The starting design was an antibody Fv that sat against an archaeal CARDB domain-containing protein, covering a glycine-rich loop and the strands beside it. All structures and binding outcomes here were predicted from models of the complex, and none was measured.

Target sequence: MDTSQMNSPTNLTLNIRNSGVAGVALVAYTVKDEGGGGYQYSKTSWTGPYLNPNQVVAVNFFIDGGAFTFHSGSWYYVTVTSARNNPFTFSVRA

Starting design: VH: QITLKESGPTLVKPTQTLTLTCTFSGFSLDGIPSKVSWIRQPPGKALEWLASIYASGRTGNNPSLKSRLTVTKDTSKNQVVLTMTNMDPVDTATYYCARADSTYYPYYNLSIWGQGTLVTVSS VL: DIQMTQSPSSLSTSVGDRVTITCRASQDIEDYLAWYQQKPGKAPKLLIYAADTLESGVASRFSGSGSGTDFTFTISSLQPEDVATYFCQQNYGYTSTFGQGTKLEIK

Predicted complex (target, then binder):
């Protein structure tokens, strides 16, 4: 179950649950804005959280503001990548 | 069943402002990722994208025309409105509205089109 | 602005022939490319999106391939009902561009 909060034009918080049976370490993310395409930001060397099974963690996603910024009421897609190279994608409205 | 229909004047004089309305049934623009696009086609010529409006109210405009274009929406009437200023005979075309299928964000396929309306710009 | 160069502008060939149409983008658009069919007096019909994904209800003789800047649309065996004009469209970000179109005829 994901909830979101836009803290600034470059900071978005999601509450992420690990609904699996094994712990998950998150190591990368990509944020895409409503228009998609080149309007995205990726962090490939991210010190992300570790989530135990059923654990909910508030995760802050920062972007550099170069390609886009967060706008209230707009849709965004956040993909997080685990250390096992598994992606998980969330659609959120800021 | 989802349908779109363009309405507005079919004859406009040079320098006048064109206002076209796209009326929907069978879906709402709000609540999910979606967009409505305006496309025109001069007789016998290529399709030209004009502008799009998203569920959030954000818009994209063709850069070569952006000073002339305004797209707004009225979700209570299920309508999207295109306004194009300073019409010229070269703007004579069939004008379409089309809905992008939001099922496969971020591709926004134009899966549903109106029938189109011919707008002639002449003295 | 992203330009789309579509070729050929027209093509005349025989029933049963393989048809190939190409589009080239002026910059990398990943797979944000769609193909449309338009018959005279009708609105365009979506055939392919995401460069290679067939729209529901579209015949399997139609296919697409490519990513980045070079894209190909193929009709494996041309049928009489495929006489139409075909357009590619890029949707990379908040703007969009159609190719110039390819008019397909049967000899």
């Amino acid at each position: 179950m994901d909830t979101s909060q836009m803290n600034s034009p470059t900071n978005l918080t999601l509450n992420i649950r690990n609904s699996g049976v094994a712990g998950v370490a998150l190591v990368a993310y990509t944020v895409k804005d409503e228009g998609g395409g080149g309007y995205q930001y990726s962090k490939t060397s991210w010190t992300g959280p570790y989530l135990n099974p059923n654990q909910v963690v508030a995760v802050n996603f920062f972007i550099d503001g170069g390609a886009f910024t967060f706008h209230s009421g707009s849709w965004y897609y956040v993909t997080v990548t685990s250390a096992r190279n598994n992606p998980f994608t969330f659609s959120v409205r800021a | 069943q989802i349908t779109l229909k363009e309405s507005g004047p079919t004859l406009v004089k040079p320098t006048q402002t064109l206002t076209l309305t796209c009326t929907f049934s069978g879906f709402s623009l709000d609540g999910i990722p979606s967009k409505v696009s305006w496309i025109r086609q001069p007789p016998g010529k290529a399709l030209e994208w004009l502008a799009s409006i998203y569920a959030s109210g954000r818009t994209g405009n063709n850069p070569s025309l952006k000073s002339r274009l305004t797209v707004t929406k009225d979700t209570s009437k299920n309508q999207v409105v295109l306004t194009m200023t300073n019409m010229d005979p070269v703007d004579t075309a069939t004008y379409y509205c089309a809905r992008a299928d939001s099922t496969y964000y971020p591709y926004y396929n134009l899966s549903i089109w109106g029938q189109g309306t011919l707008v002639t710009v002449s003295s | 602005d992203i330009q789309m160069t579509q070729s050929p502008s027209s093509l005349s060939t025989s029933v049963g022939d393989r048809v190939t149409i190409t589009c080239r983008a002026s910059q990398d658009i990943e797979d944000y490319l769609a193909w449309y069919q338009q018959k005279p007096g009708k609105a365009p019909k979506l055939l392919i999106y995401a460069a290679d994904t067939l729209e529901s209800g579209v015949a399997s003789r139609f296919s697409g391939s490519g990513s980045g800047t070079d894209f190909t649309f193929t009709i494996s065996s041309l049928q009489p009902e495929d006489v139409a004009t075909y357009f590619c469209q890029q949707n990379y970000g908040y703007t969009s561009t159609f190719g110039q179109g390819t008019k397909l005829e049967i000899k």

Binder residues carry H: for the heavy chain or L: for the light chain, and target residues have no prefix. Numbering is sequential along each chain rather than by an antibody scheme.

CDR-H2 met the acidic start of the target loop. H:R58 formed a salt bridge with D33, H:Y54 lay against E34, and H:S56 hydrogen-bonded to E34 while touching S74. H:Y105 and H:Y108 of CDR-H3 bonded to the loop's backbone, and L:Y32, L:Y92 and L:Y94 lined its glycine-rich stretch. On the strands, H:P33 rested on W75 and H:Y105 on Y77. Each trial was made from, and compared with, the best design so far, called the incumbent.

## Trial 1: L:Y92

L:Y92->E, in CDR-L3, was predicted to be harmless. The tyrosine had lain against G37 and G38 and hydrogen-bonded to the G38 backbone. Glutamate gave up the G38 packing but kept the rest, which may have been enough. A tie did not displace the incumbent, so the starting design stayed.

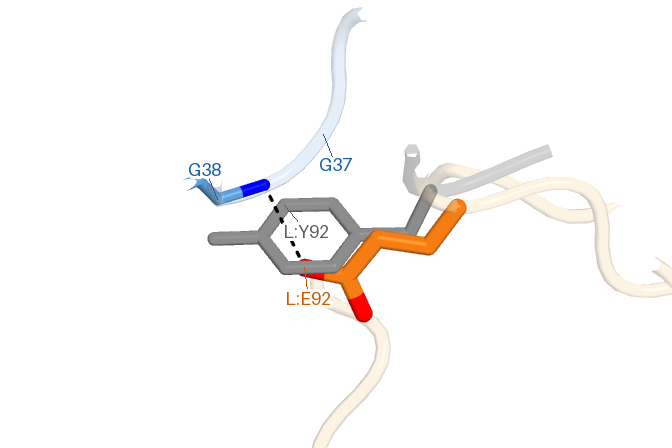
L:Y92->E beside G37 and G38, with the old side chain gray, the new one orange and target residues blue. These views use one predicted model apiece and draw its polar contacts as dashes; the description keeps to bonds found in a majority of the models.

## Trial 2: H:R58

H:R58->K ranked about level with the incumbent. Arginine's salt bridge with D33 gave way to glancing contact with D33 and E34. Lysine kept a positive charge near these acids, which perhaps made the direct bridge dispensable.

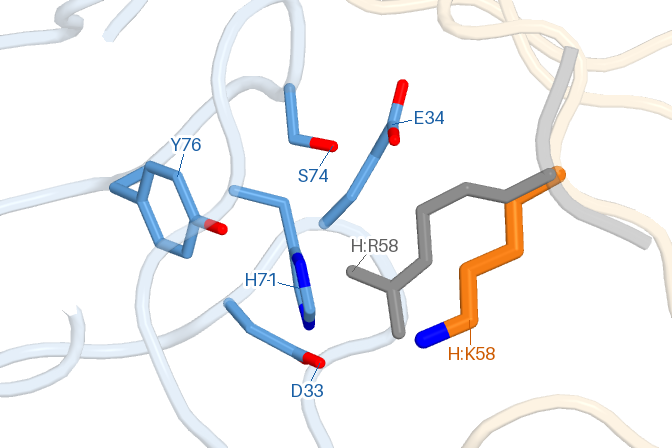
H:R58->K with D33, E34, H71, S74 and Y76.

## Trial 3: H:G31

H:G31->Q left the ranking essentially unchanged. This CDR-H1 glycine had only brushed W75 and R93, and glutamine brushed W75 alone. The edge of the interface apparently had room for a side chain but offered it little to hold.

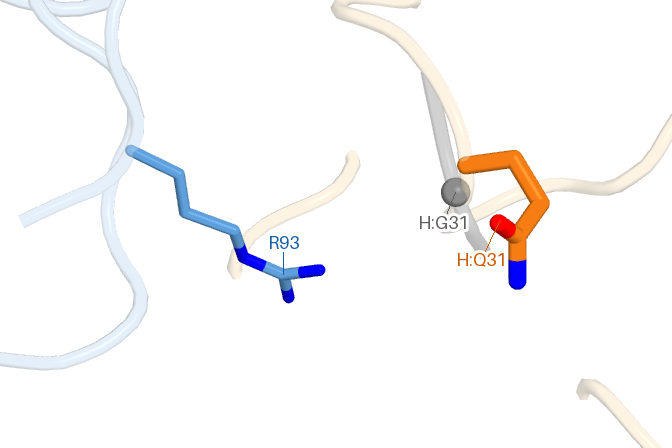
H:G31->Q near R93.

## Trial 4: H:Y54

The substitution H:Y54->N was predicted to be harmless. Asparagine lay against E34 as tyrosine had, suggesting that a smaller, neutral polar group could stand in for the aromatic ring.

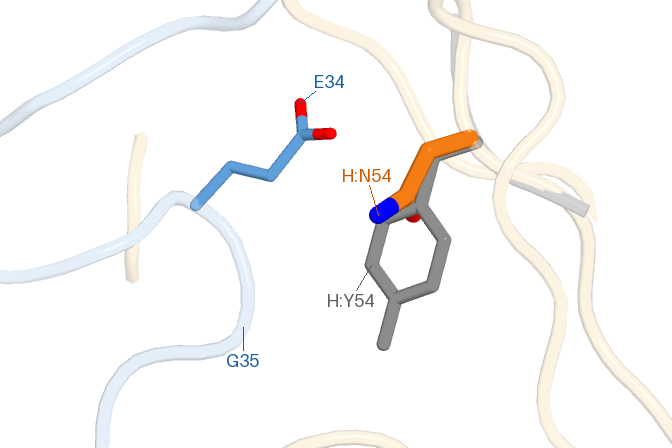
H:Y54->N beside E34 and G35.

## Trial 5: H:Y105 and H:Y108

H:Y105->Q + H:Y108->W ranked higher, and both CDR-H3 substitutions entered the incumbent. H:Y105 had bonded to the D33 backbone and leaned on E34 and Y77. Glutamine instead concentrated on the strands, staying against Y77, bonding to it through its own backbone, and hydrogen-bonding to S91. Tryptophan, whose ring NH can donate a hydrogen bond, preserved the bond from H:Y108 to the E34 backbone.

Elsewhere, H:D30 gained a salt bridge with R93, H:P106 met Y77, and L:Y32 met G36. Fuller engagement of the strands is a plausible reason for the gain, although neither substitution was tested alone.

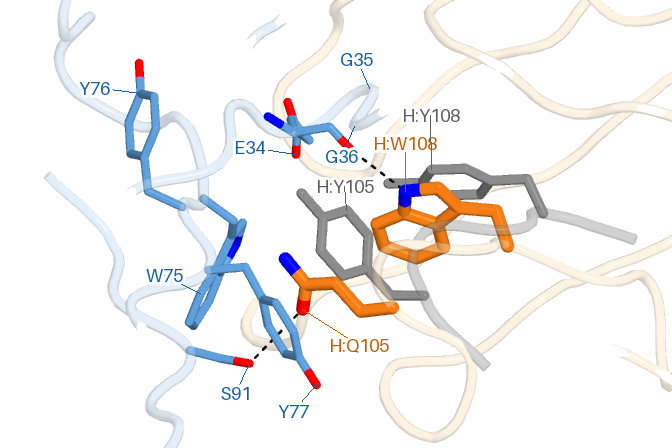
H:Y105->Q + H:Y108->W with E34 to G36, W75 to Y77, and S91.

## Trial 6: H:I32 and H:S102

H:I32->Q + H:S102->A ranked alongside the new incumbent and was not kept. Glutamine grazed W75 just as isoleucine had, while neither serine nor alanine at the CDR-H3 position made lasting target contact. The salt bridge from H:D30 to R93 disappeared at no evident cost.

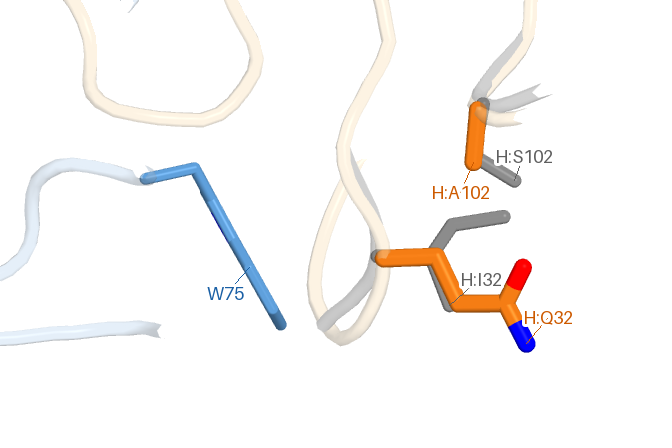
H:I32->Q + H:S102->A with W75.

## Trial 7: H:Y54 and H:R58

H:Y54->K + H:R58->L was predicted to be very harmful. The original residues had contacted E34 and D33, respectively, but the variant could not be placed reliably on the target, so its contacts were unknown. Rearranging the charges facing this acidic pair may have disrupted the fit of CDR-H2.

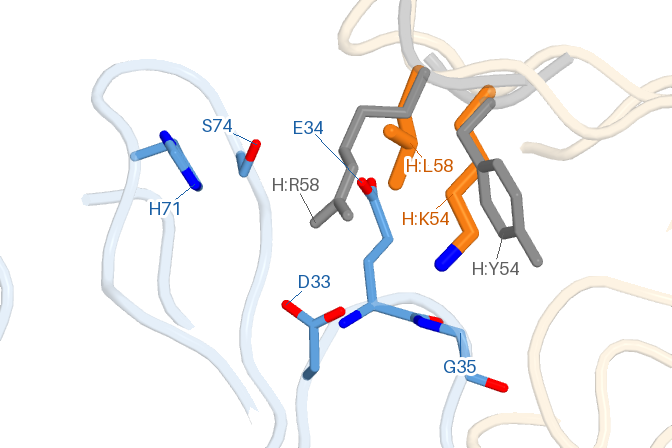
H:Y54->K + H:R58->L laid onto the earlier design's pose, with D33, E34, G35, H71 and S74.

## Trial 8: H:S111

With H:S111->D, the design ranked lower. Neither residue made steady contact with the target, yet H:D30 lost its bridge to R93 and H:Q105 its backbone bond to Y77, while H:Y54 gained contact with G35. The effect was presumably indirect, perhaps through the new charge altering the shape of CDR-H3.

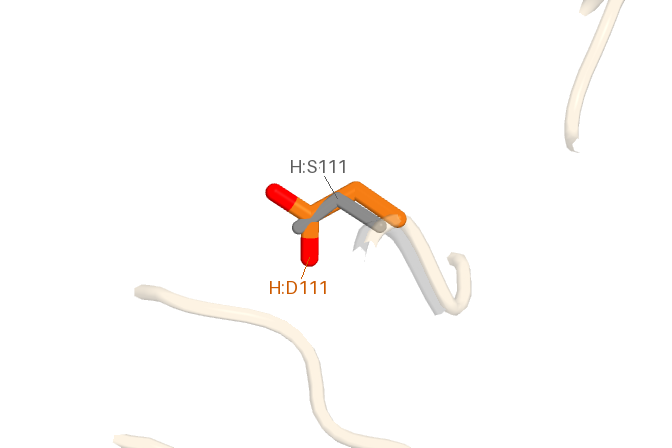
H:S111->D, with no target residue close enough to be drawn.

## Trial 9: H:I32

On its own, H:I32->Q was predicted to be harmless. Contact with W75 remained faint. The H:D30 salt bridge and the H:Q105 backbone bond to Y77 were lost here too, so their loss alone probably did not explain trial 8.

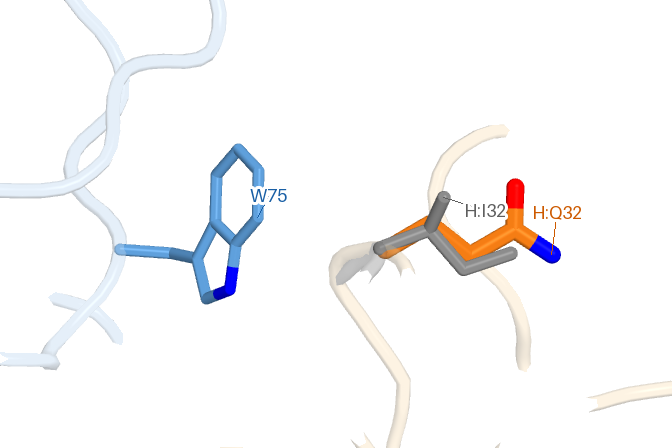
H:I32->Q beside W75.

## Trial 10: H:I32 and H:R58

H:I32->L + H:R58->I ranked lower than the incumbent. Leucine kept the faint contact with W75, whereas H:I58 lost the D33 salt bridge and merely skimmed E34 and S74. Since lysine had been tolerated there, removal of the positive charge is a reasonable suspect, though the substitutions were not separated.

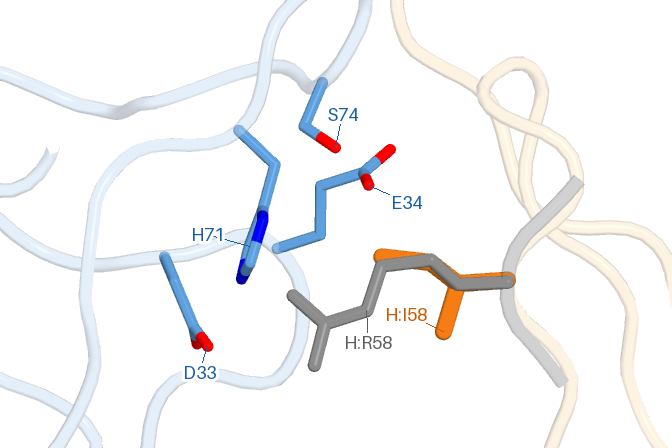
H:R58->I with D33, E34, H71 and S74.

## Trial 11: H:Y54

H:Y54->K alone was predicted to be harmful. Lysine still lay against E34 but formed no salt bridge, a reminder that neighboring opposite charges need not pair. H:Q105 lost its bond to S91 and exchanged its backbone bond to Y77 for a side-chain one, hinting at a wider disturbance. The penalty was smaller than in trial 7, implying that H:R58->L had added to the damage there.

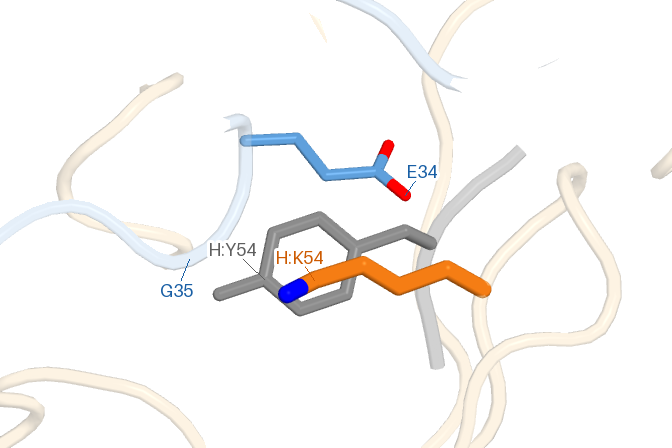
H:Y54->K beside E34 and G35.

## Trial 12: L:G93

The small CDR-L3 substitution L:G93->A ranked lower. Glycine had lightly touched G35, G36, G37 and Y39, while alanine pressed against Y39 alone. The added methyl group may have hindered close approach to the target loop, or disfavored a backbone shape that glycine adopts easily.

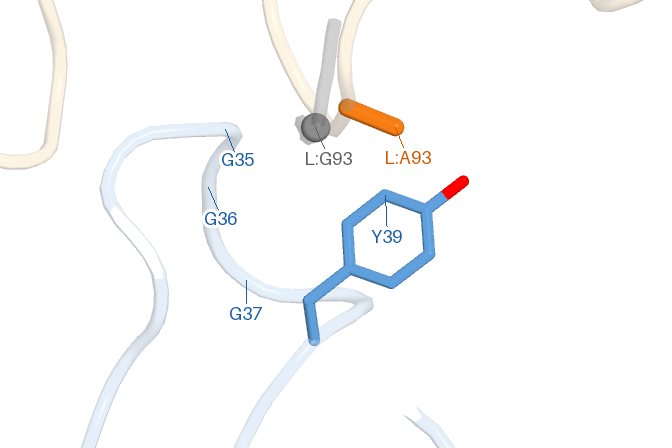
L:G93->A with G35, G36, G37 and Y39.

## Trial 13: H:G31

H:G31->R made no appreciable difference to the ranking. Like glutamine earlier, arginine kept glycine's slight contact with W75 but not that with R93. The neighboring H:D30 salt bridge was again lost without apparent penalty.

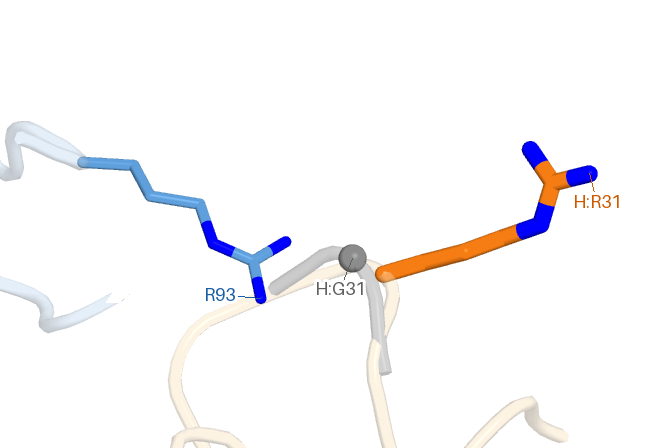
H:G31->R near R93.

## Trial 14: L:Y94

L:Y94->F was predicted to be harmless. Removing the hydroxyl eliminated hydrogen bonds to D33 and the G35 backbone, and the H:D30 bridge also went. The ring still covered D33, G35 and Y39 and now reached E34, so packing seemed to be this position's main contribution.

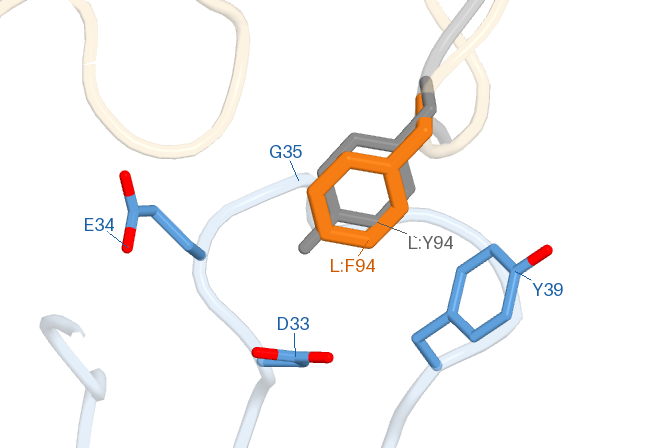
L:Y94->F with D33, E34, G35 and Y39.

## Trial 15: H:G31 and H:Y54

The pair H:G31->M + H:Y54->A ranked lower. Methionine lost glycine's light contacts, and alanine scarcely reached E34. Also gone were the H:D30 bridge, the H:Q105 backbone bond to Y77 and the packing of H:P106 against Y77. Because H:G31 had tolerated other long side chains, truncating H:Y54 was the likelier cause, but it was not tested alone.

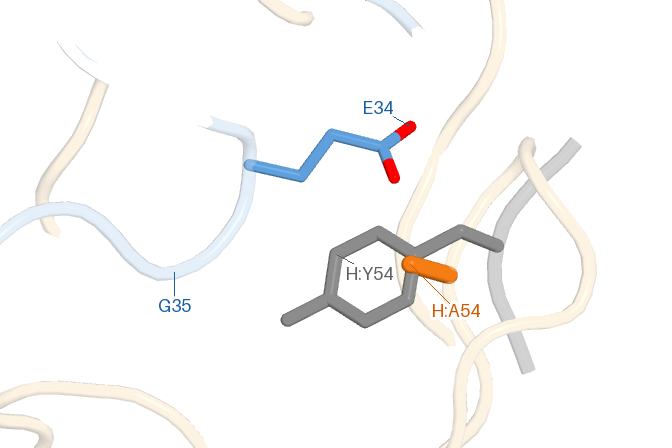
H:Y54->A beside E34 and G35.

## Trial 16: L:Y92

L:Y92->F ranked about the same as the incumbent. Phenylalanine stayed against G37 and G38 but could not bond to the G38 backbone. Together with trial 1, this suggested that the position could spare either the hydrogen bond or part of its packing.

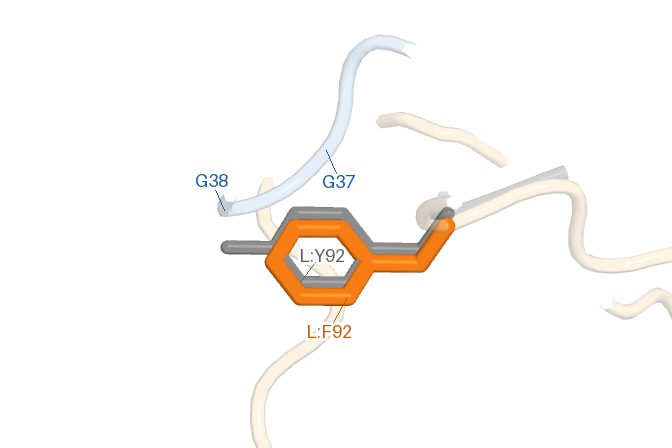
L:Y92->F beside G37 and G38.

## Trial 17: H:P33

H:P33->G, in CDR-H1, was predicted to be helpful and was carried forward. Proline had rested on W75, whereas glycine only grazed Y77. The gains appeared at other positions: H:I32 settled against W75 and S91, and the H:S102 backbone bonded to Y77. Meanwhile H:Q105 lost its packing and backbone bond with Y77, and H:D30 lost its salt bridge. Proline restricts the backbone and glycine frees it, so the substitution probably let the heavy-chain loops reseat on the strands.

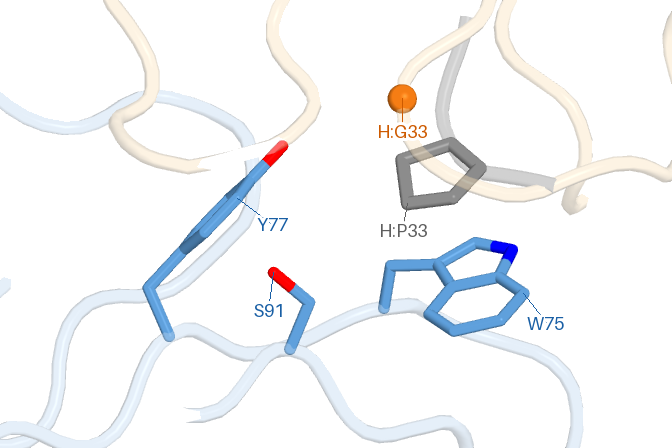
H:P33->G with W75, Y77 and S91.

## Trial 18: H:Y104

H:Y104->V ranked higher and joined the incumbent. The CDR-H3 tyrosine had made only marginal contact with Y77, T89 and S91, while valine sat against T89. Across the interface, L:G93 gained a backbone-to-backbone hydrogen bond with G37. A compact, branched side chain may have fitted the strand surface better and allowed the partners to close together.

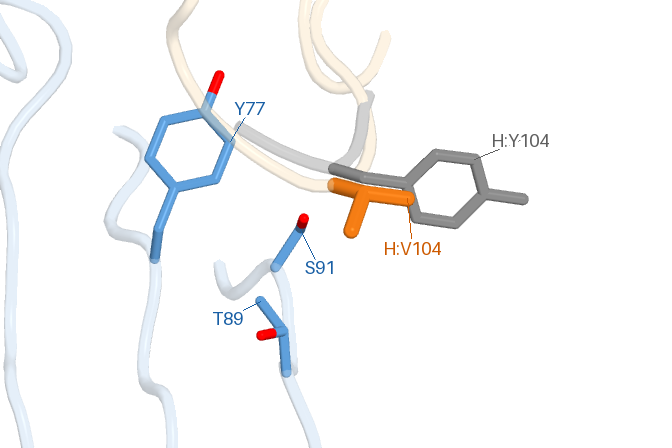
H:Y104->V with Y77, T89 and S91.

## The final design

The best design overall carried H:P33->G + H:Y104->V + H:Y105->Q + H:Y108->W. It ranked far higher than the start, although its interface was predicted with only moderate confidence.

Final design: VH: QITLKESGPTLVKPTQTLTLTCTFSGFSLDGIGSKVSWIRQPPGKALEWLASIYASGRTGNNPSLKSRLTVTKDTSKNQVVLTMTNMDPVDTATYYCARADSTVQPYWNLSIWGQGTLVTVSS VL: DIQMTQSPSSLSTSVGDRVTITCRASQDIEDYLAWYQQKPGKAPKLLIYAADTLESGVASRFSGSGSGTDFTFTISSLQPEDVATYFCQQNYGYTSTFGQGTKLEIK

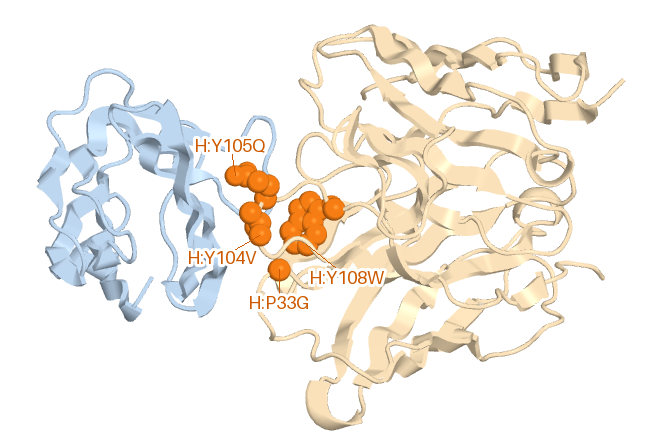
The final complex, with the target pale blue, the binder pale orange and side chains that differ from the start as orange spheres.

## What this target wanted from a binder

On the strands, the predictions favored flexible H:G33 and compact H:V104, with hydrophobic H:I32 lying against W75 and S91. Polar H:Q105 and aromatic H:W108 were favored as a pair. In the final model, the glutamine hydrogen-bonded to K32, T79 and T89, while the tryptophan held E34 in the loop. H:P106 lay against K32, G36 and Y77, and the backbones of H:D30, H:S102 and H:T103 bonded to R93, Y77 and S91, respectively.

At the acidic D33 and E34, the predictions favored a positive residue at H:58, either arginine or lysine, and a neutral one able to reach E34 at H:54, either tyrosine or asparagine. Along the glycine-rich stretch they favored keeping L:G93, whose backbone finally bonded to those of G35 and G37. The rings of L:Y32, L:Y92 and L:Y94 covered this stretch, though the hydroxyl of either L:Y92 or L:Y94 was dispensable and L:92 also accepted glutamate.

The changes to avoid, on these predictions, were lysine at H:54, alanine at L:93 and aspartate at H:111. Paired substitutions also argued, less directly, against alanine at H:54 and aliphatic residues at H:58, above all leucine combined with lysine at H:54.